# Designing a nanobody against a YjcQ family protein

Target, a YjcQ family protein from Lentibacillus (possibly one domain of it): MGFSRRKLRYSIIKEFDKGERPTHETFGVNQEDYVKFLRELQDDGYITGITFTKTSLLGRPRPTPLGEKYVDENSPLARSYRTAKELRDWIRL

Starting nanobody: QVQLQESGGGLVQPGGSLRLSCAASGTDFTFDTLGWYRQAPGKERELVASITAIDKTNYAESVEGRFTISRDNVKNTLYLQMNSLKPEDTAMYYCRDKDLDSWGQGTQVTVSS

The two are predicted to dock like this:
């Protein structure tokens, strides 16, 4: 079952910006895929503050300036995200 | 609707250069990871180069030092500068937006004397 990488990226950044600590369950994705996606987001410069271990995510994740620009400049996703009741449903393809 | 359109392919002599372009319409790919792939007859499609939203690049070993991927987010266009071309670079070249899993139609590059 697929998900929109753009929507998942948007929602992760917004949740971290709000100070939330979502899990893979929040987005309806398996834990391995979620951790891989978080690592990609951090490596690509959208978020920072995560230390990845074999079994845990440590630190205080937060947006970078690039991450902030992405969510601030994406009006269509902003409107859709605002009305989503469940993020797992919103990101599904 | 999202469309990716490649251009700039053609016939070139060994040692020559070409510059491929991929223009996106129906979407803004500024924050996406983009890539060039190629497929020669009888072979599997392979990654040639990729570039992230922060301009982090990766290259296939066979093209490193000869090819340069770049992007222009104002023009919504992805580029591949190909120098020192060899006959083994002959292939159909495709651009891809990895985050949308969208592909262009391809542009043919043929390197022969």

The target site comprises helical residues R5, R6, R9, E40, D43, D44, L66, K69, Y70, E73 and N74, plus loop residues G45 and Y46. All substitutions are in the nanobody's binding loops, CDR1 to CDR3, and numbering is sequential along each chain. Every structure and outcome here is computed, not measured. Each step modifies the running best, initially the starting nanobody, and is compared with it.

## D32K + T52S + D99N + L100Y

Problem: How does changing all three loops fare?

Solution: The variant ranks far lower, with no reliable pose. Binder D32 formed salt bridges with target R6 and R9, and D99 with R5 and R9, while T52 and L100 rested against target D44 and R6. Removing acids and adding lysine beside arginines is a plausible cause, though no substitution is isolated.

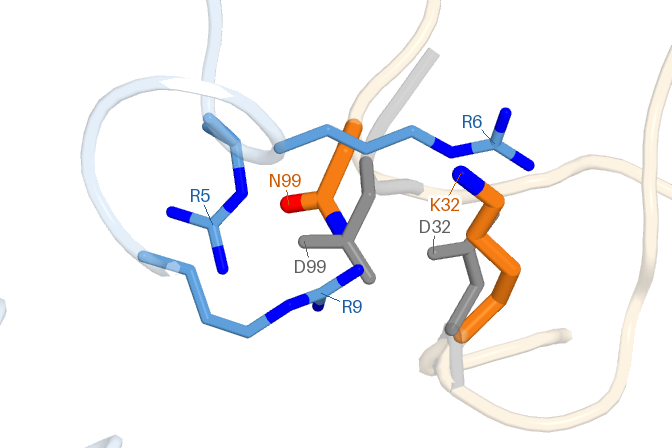
D99N and D32K, overlaid on the earlier pose, with old side chains gray, new ones orange and target R5, R6 and R9 blue. Throughout, dashed lines are the polar contacts of just the one model drawn; only those that persist from model to model count as bonds in the text.

## A53I

Problem: What does a larger hydrophobic residue do here in CDR2?

Solution: It is predicted to be severely damaging. Alanine only grazed target Y46 and L66, and isoleucine leaves the docking uncertain, perhaps for lack of room.

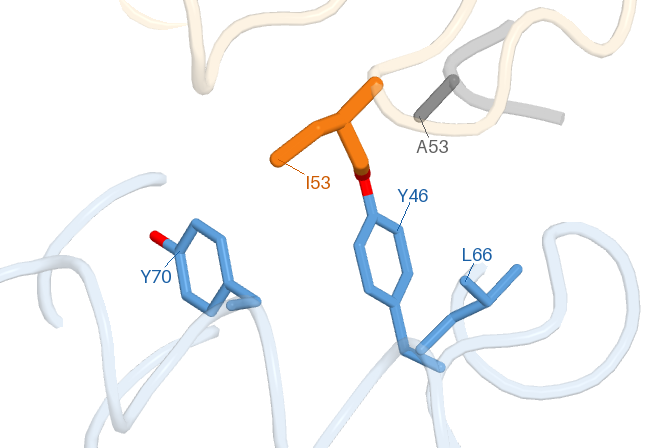
A53I with target Y46, L66 and Y70.

## D32W

Problem: Can tryptophan replace this CDR1 aspartate?

Solution: D32W ranks far worse. Tryptophan cannot keep the salt bridges to target R6 and R9, and no convincing pose emerges. Lost charge, added bulk or both may be responsible.

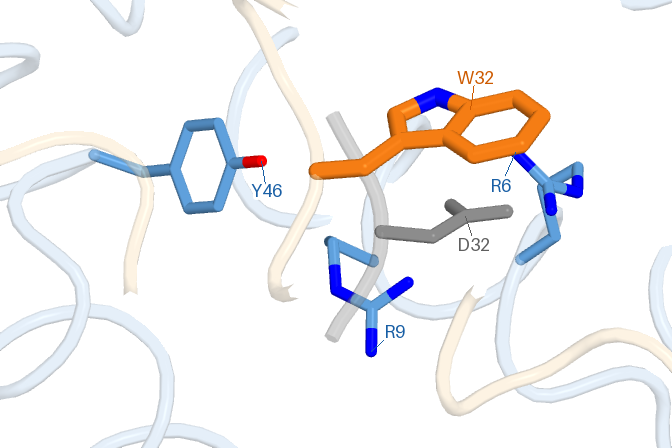
D32W with target R6, R9 and Y46.

## F29L + F31Y + T52N + A53S

Problem: What follows from these CDR1 and CDR2 changes?

Solution: The variant comes out behind in the prediction. Binder Y31 lies against target Y70, E73 and N74, whereas F31 met L66, K69 and Y70. N52 hydrogen-bonds to target D44's backbone and S53 to Y46, while L29 loses a faint touch on R6. The salt bridges from binder D32 to R9 and D97 to R6 disappear, which may outweigh the new bonds.

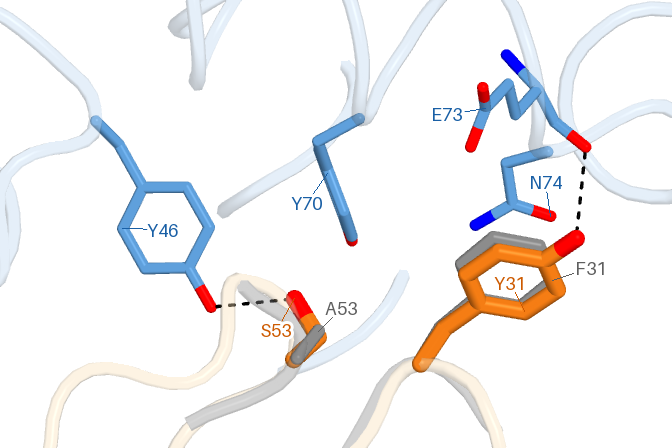
F31Y and A53S with target Y46, Y70, E73 and N74, the old binder overlaid on the new pose.

## N58T

Problem: Does swapping polar residues here in CDR2 matter?

Solution: N58T is predicted to be tolerated, ranking about level. Neither residue steadily contacts the target, and the running best stays.

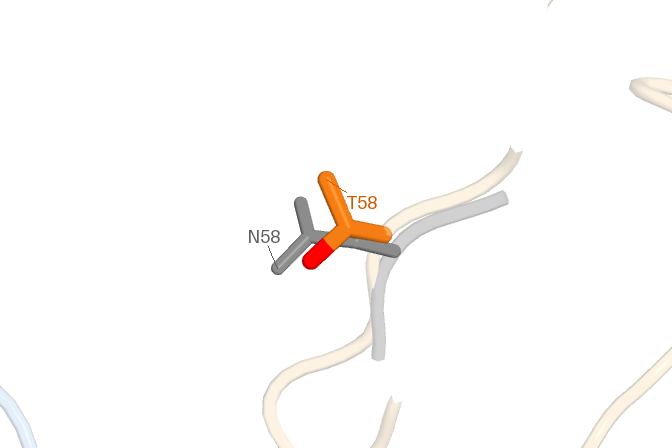
N58T, with no target residue close enough to draw.

## A53D

Problem: How does an acid fare at this CDR2 position?

Solution: It ranks much lower, without a dependable pose. Where alanine brushed target Y46 and L66, a larger, charged group may be hard to bury.

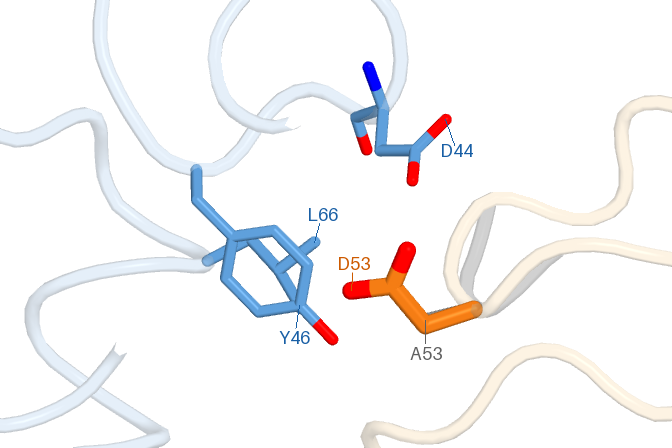
A53D overlaid on the earlier pose, with target D44, Y46 and L66.

## F31E

Problem: Can glutamate stand in for this CDR1 ring?

Solution: The nanobody is predicted to bind far worse and finds no clear placement. Phenylalanine nestled against target L66, K69 and Y70, a surface that glutamate probably covers poorly.

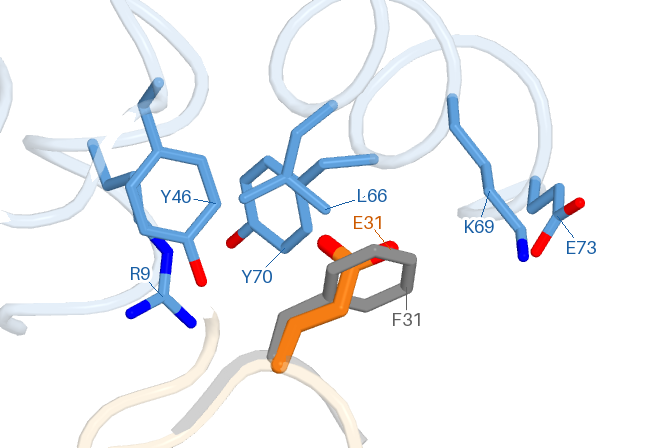
F31E overlaid on the earlier pose, with target Y46, L66, K69 and Y70.

## D28Y + F31W + D32V + L100F

Problem: What does making CDR1 and CDR3 more hydrophobic do?

Solution: The design falls far behind in the prediction, with its pose unresolved. Valine removes binder D32's salt bridges, and larger rings replace F31 and two neighbors of target R6, D28 and L100. Their separate effects are unknown.

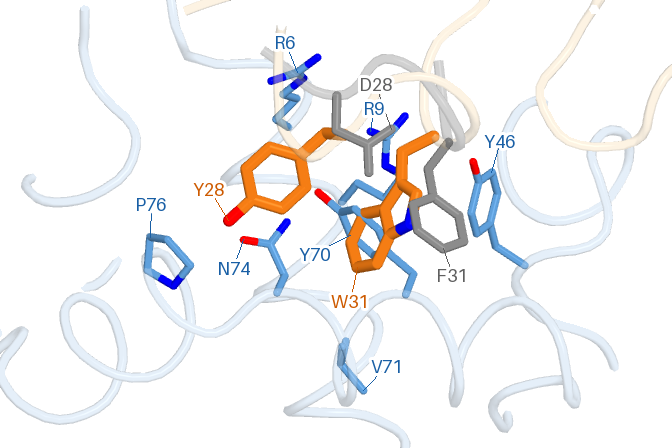
F31W and D28Y overlaid on the earlier pose, with target R6, R9, Y46 and Y70.

## T27Q + D28P + D97N + L100P

Problem: How do two amides and two prolines fare in CDR1 and CDR3?

Solution: They rank far lower, giving no trustworthy pose. All the original residues engaged target R6: T27 and D28's backbone by hydrogen bonds, D97 by a salt bridge and L100 by packing. Asparagine removes the charge, and prolines may distort the loops.

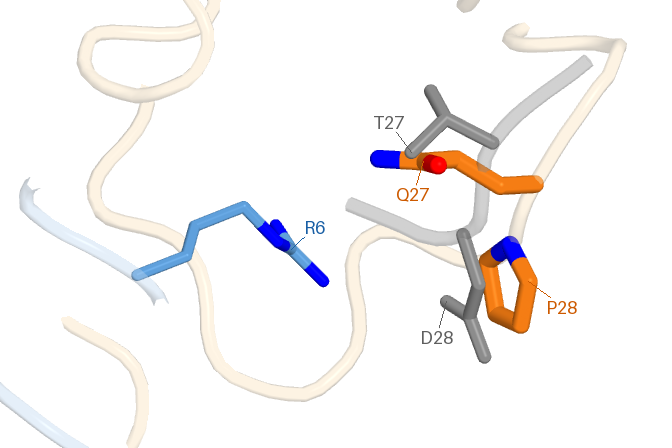
D28P and T27Q with target R6.

## T30I + F31Y + T52N + K56N

Problem: What comes of this CDR1 and CDR2 combination?

Solution: It comes out ahead in the prediction and becomes the running best. Binder Y31 keeps its backbone hydrogen bonds to target R9 and Y46, sits against Y46, L66 and Y70, and adds a hydrogen bond to E73. N52 hydrogen-bonds to target D44, which threonine only leaned on. I30 makes no lasting contact, and N56 skims target D43. The new bonds may help, but F31Y + T52N also appeared in a lower-ranked variant, so context matters.

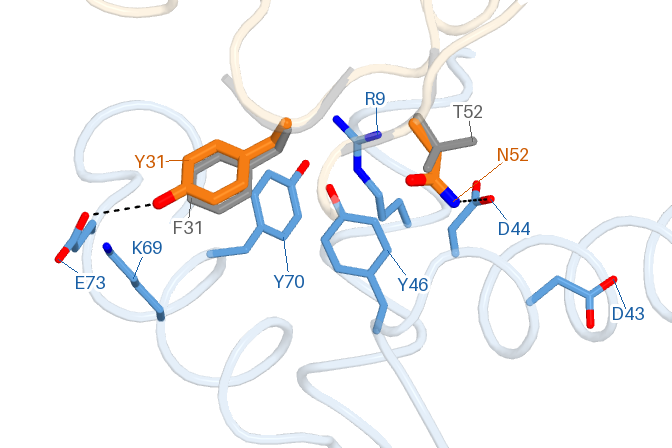
F31Y and T52N with target R9, D44, Y46, Y70 and E73.

## Y31L + T33E + D55G + K98R

Problem: How does this set, spanning all three loops, compare?

Solution: It is predicted to be highly damaging, and the docking becomes uncertain. Leucine removes binder Y31's ring and hydroxyl, and T33E puts an acid where threonine hydrogen-bonded to acidic target D44. Either could hurt. K98R keeps the charge that paired with target E40, and D55 had no stable contact.

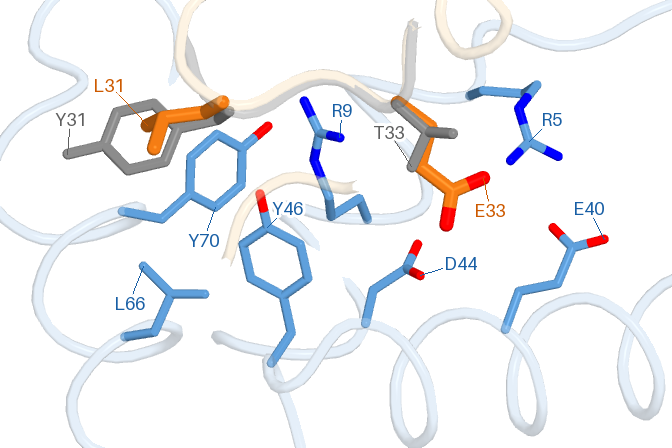
Y31L and T33E overlaid on the earlier pose, with target D44, Y46, L66 and Y70.

## K98W

Problem: Can tryptophan replace this CDR3 lysine?

Solution: K98W ranks much worse, with no settled pose. Despite their like charges, lysine lay along target R5 while forming a salt bridge to E40. Tryptophan cannot form that bridge and may crowd the site.

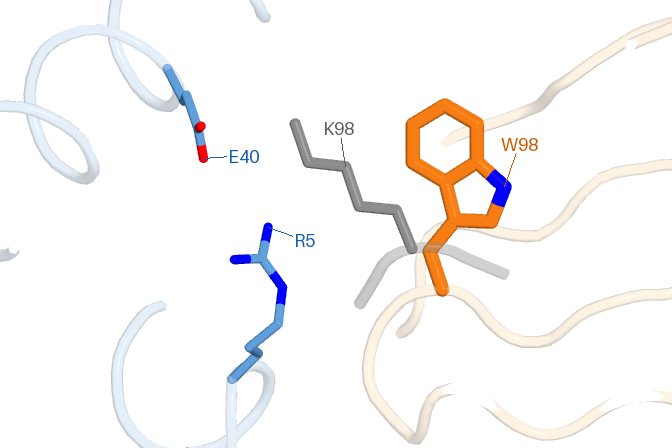
K98W with target R5 and E40.

## Y31F

Problem: What happens when this CDR1 ring loses its hydroxyl?

Solution: The design is predicted to bind worse. Phenylalanine retains the backbone bonds and still meets target L66 and Y70, but the hydrogen bond to E73 goes. This isolates a benefit of tyrosine, probably through that bond.

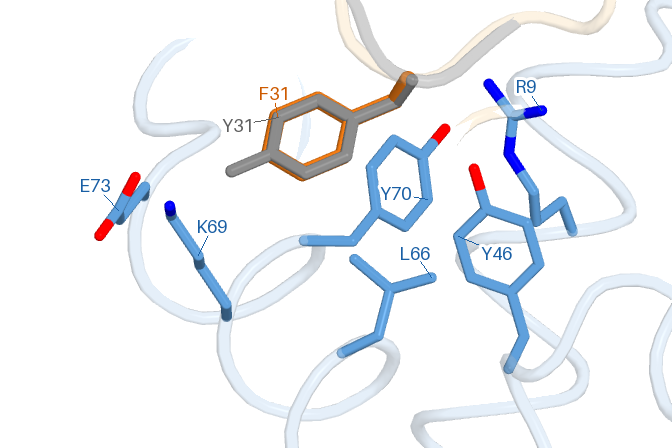
Y31F with target Y46, L66, Y70 and E73.

## D28E + Y31F + D32S + D99E

Problem: How do these CDR1 and CDR3 swaps fare together?

Solution: They rank far worse, leaving no credible pose. Binder position 31 loses its hydroxyl and position 32 its charge, while the acids facing target R6 (D28) and R5 and R9 (D99) lengthen. The effects cannot be separated.

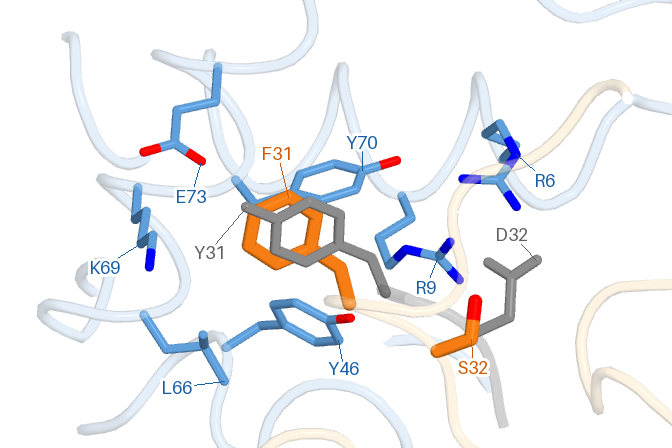
Y31F and D32S with target R6, R9, Y70 and E73.

## F29V + A53E + D97Q + L100I

Problem: What do these substitutions across the three loops produce?

Solution: The variant lands far behind in the prediction and cannot be placed reliably. Glutamine forfeits binder D97's salt bridge to target R6, which F29 grazed and L100 lay against. Glutamate may also crowd target Y46 and L66.

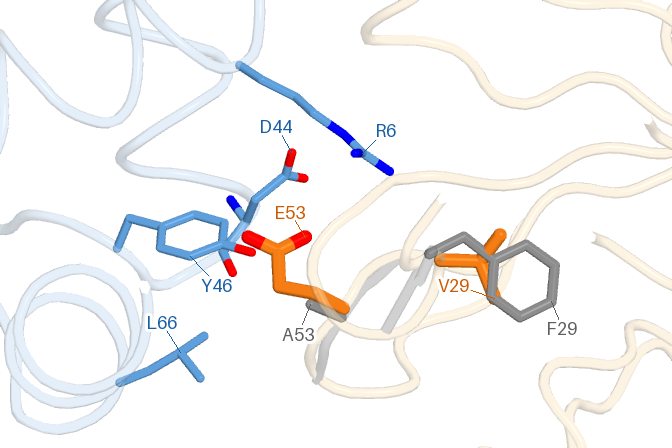
A53E and F29V overlaid on the earlier pose, with target R6, Y46 and L66.

## D28S

Problem: What does serine do in place of this CDR1 acid?

Solution: D28S is predicted to be advantageous and is carried into the running best. Both residues hydrogen-bond to target R6 through the backbone, which needs no acidic side chain. The contacts do not explain the gain.

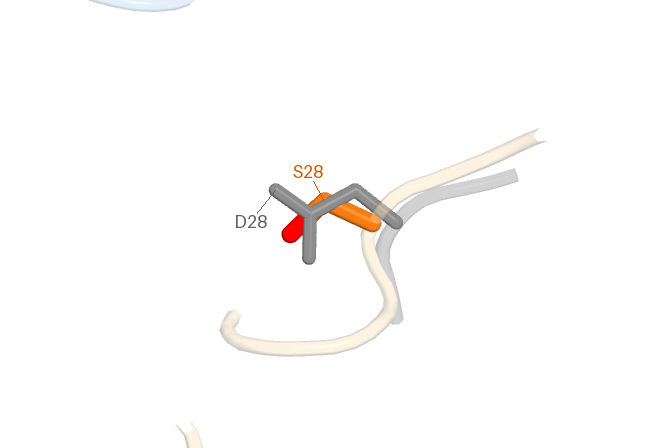
D28S, with no target residue close enough to draw.

## D101N

Problem: Does neutralizing this CDR3 acid matter?

Solution: The ranking is essentially unchanged, and the substitution is not kept. Neither residue holds a contact with the target, although binder K98 loses its backbone hydrogen bond to target R5.

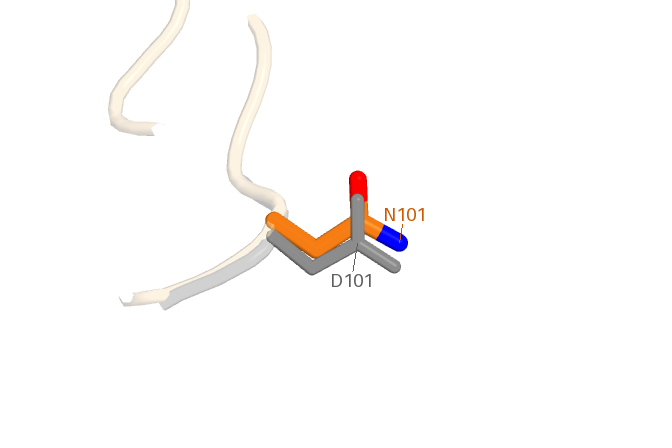
D101N, with no target residue close enough to draw.

## Y31F + T33E + D99G + L100F

Problem: How does this CDR1 and CDR3 set perform?

Solution: It ranks far lower, with the pose in doubt. Binder Y31's hydroxyl and D99's salt bridges go, T33E brings an acid toward target D44, and L100F adds bulk beside R6. Several of these could contribute.

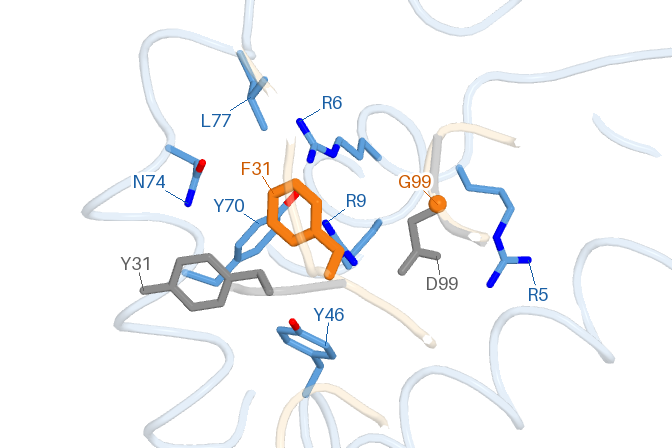
Y31F and D99G overlaid on the earlier pose, with target R5, R9, Y46 and Y70.

## What this target wants from a binder

The best design overall carries D28S + T30I + F31Y + T52N + K56N. It ranks higher than the start, and its predicted interface is moderately confident.

Final nanobody: QVQLQESGGGLVQPGGSLRLSCAASGTSFIYDTLGWYRQAPGKERELVASINAIDNTNYAESVEGRFTISRDNVKNTLYLQMNSLKPEDTAMYYCRDKDLDSWGQGTQVTVSS

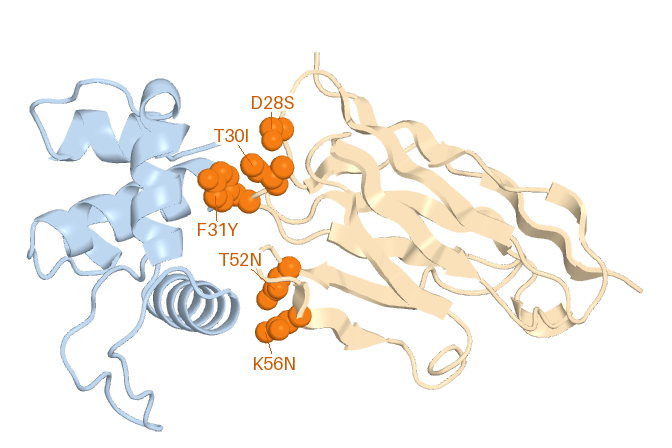
The final complex, with the target pale blue, the binder pale orange and side chains differing from the start as orange spheres.

The predictions favor aspartates at binder positions 32, 97 and 99 facing target R5, R6 and R9, although only D32 is tested alone. Binder T27 and L100 also engage R6, and serine outranks aspartate at 28. Position 31 favors tyrosine, its ring against target Y46, L66 and Y70 and its hydroxyl toward E73. Neutral polar T33 and N52 meet target D44, with binder I54 alongside, and K98 pairs with target E40.

The predictions argue against stripping the acids that form salt bridges, putting glutamate at binder position 31 or tryptophan at 32 or 98, and replacing the small A53 with isoleucine or an acid.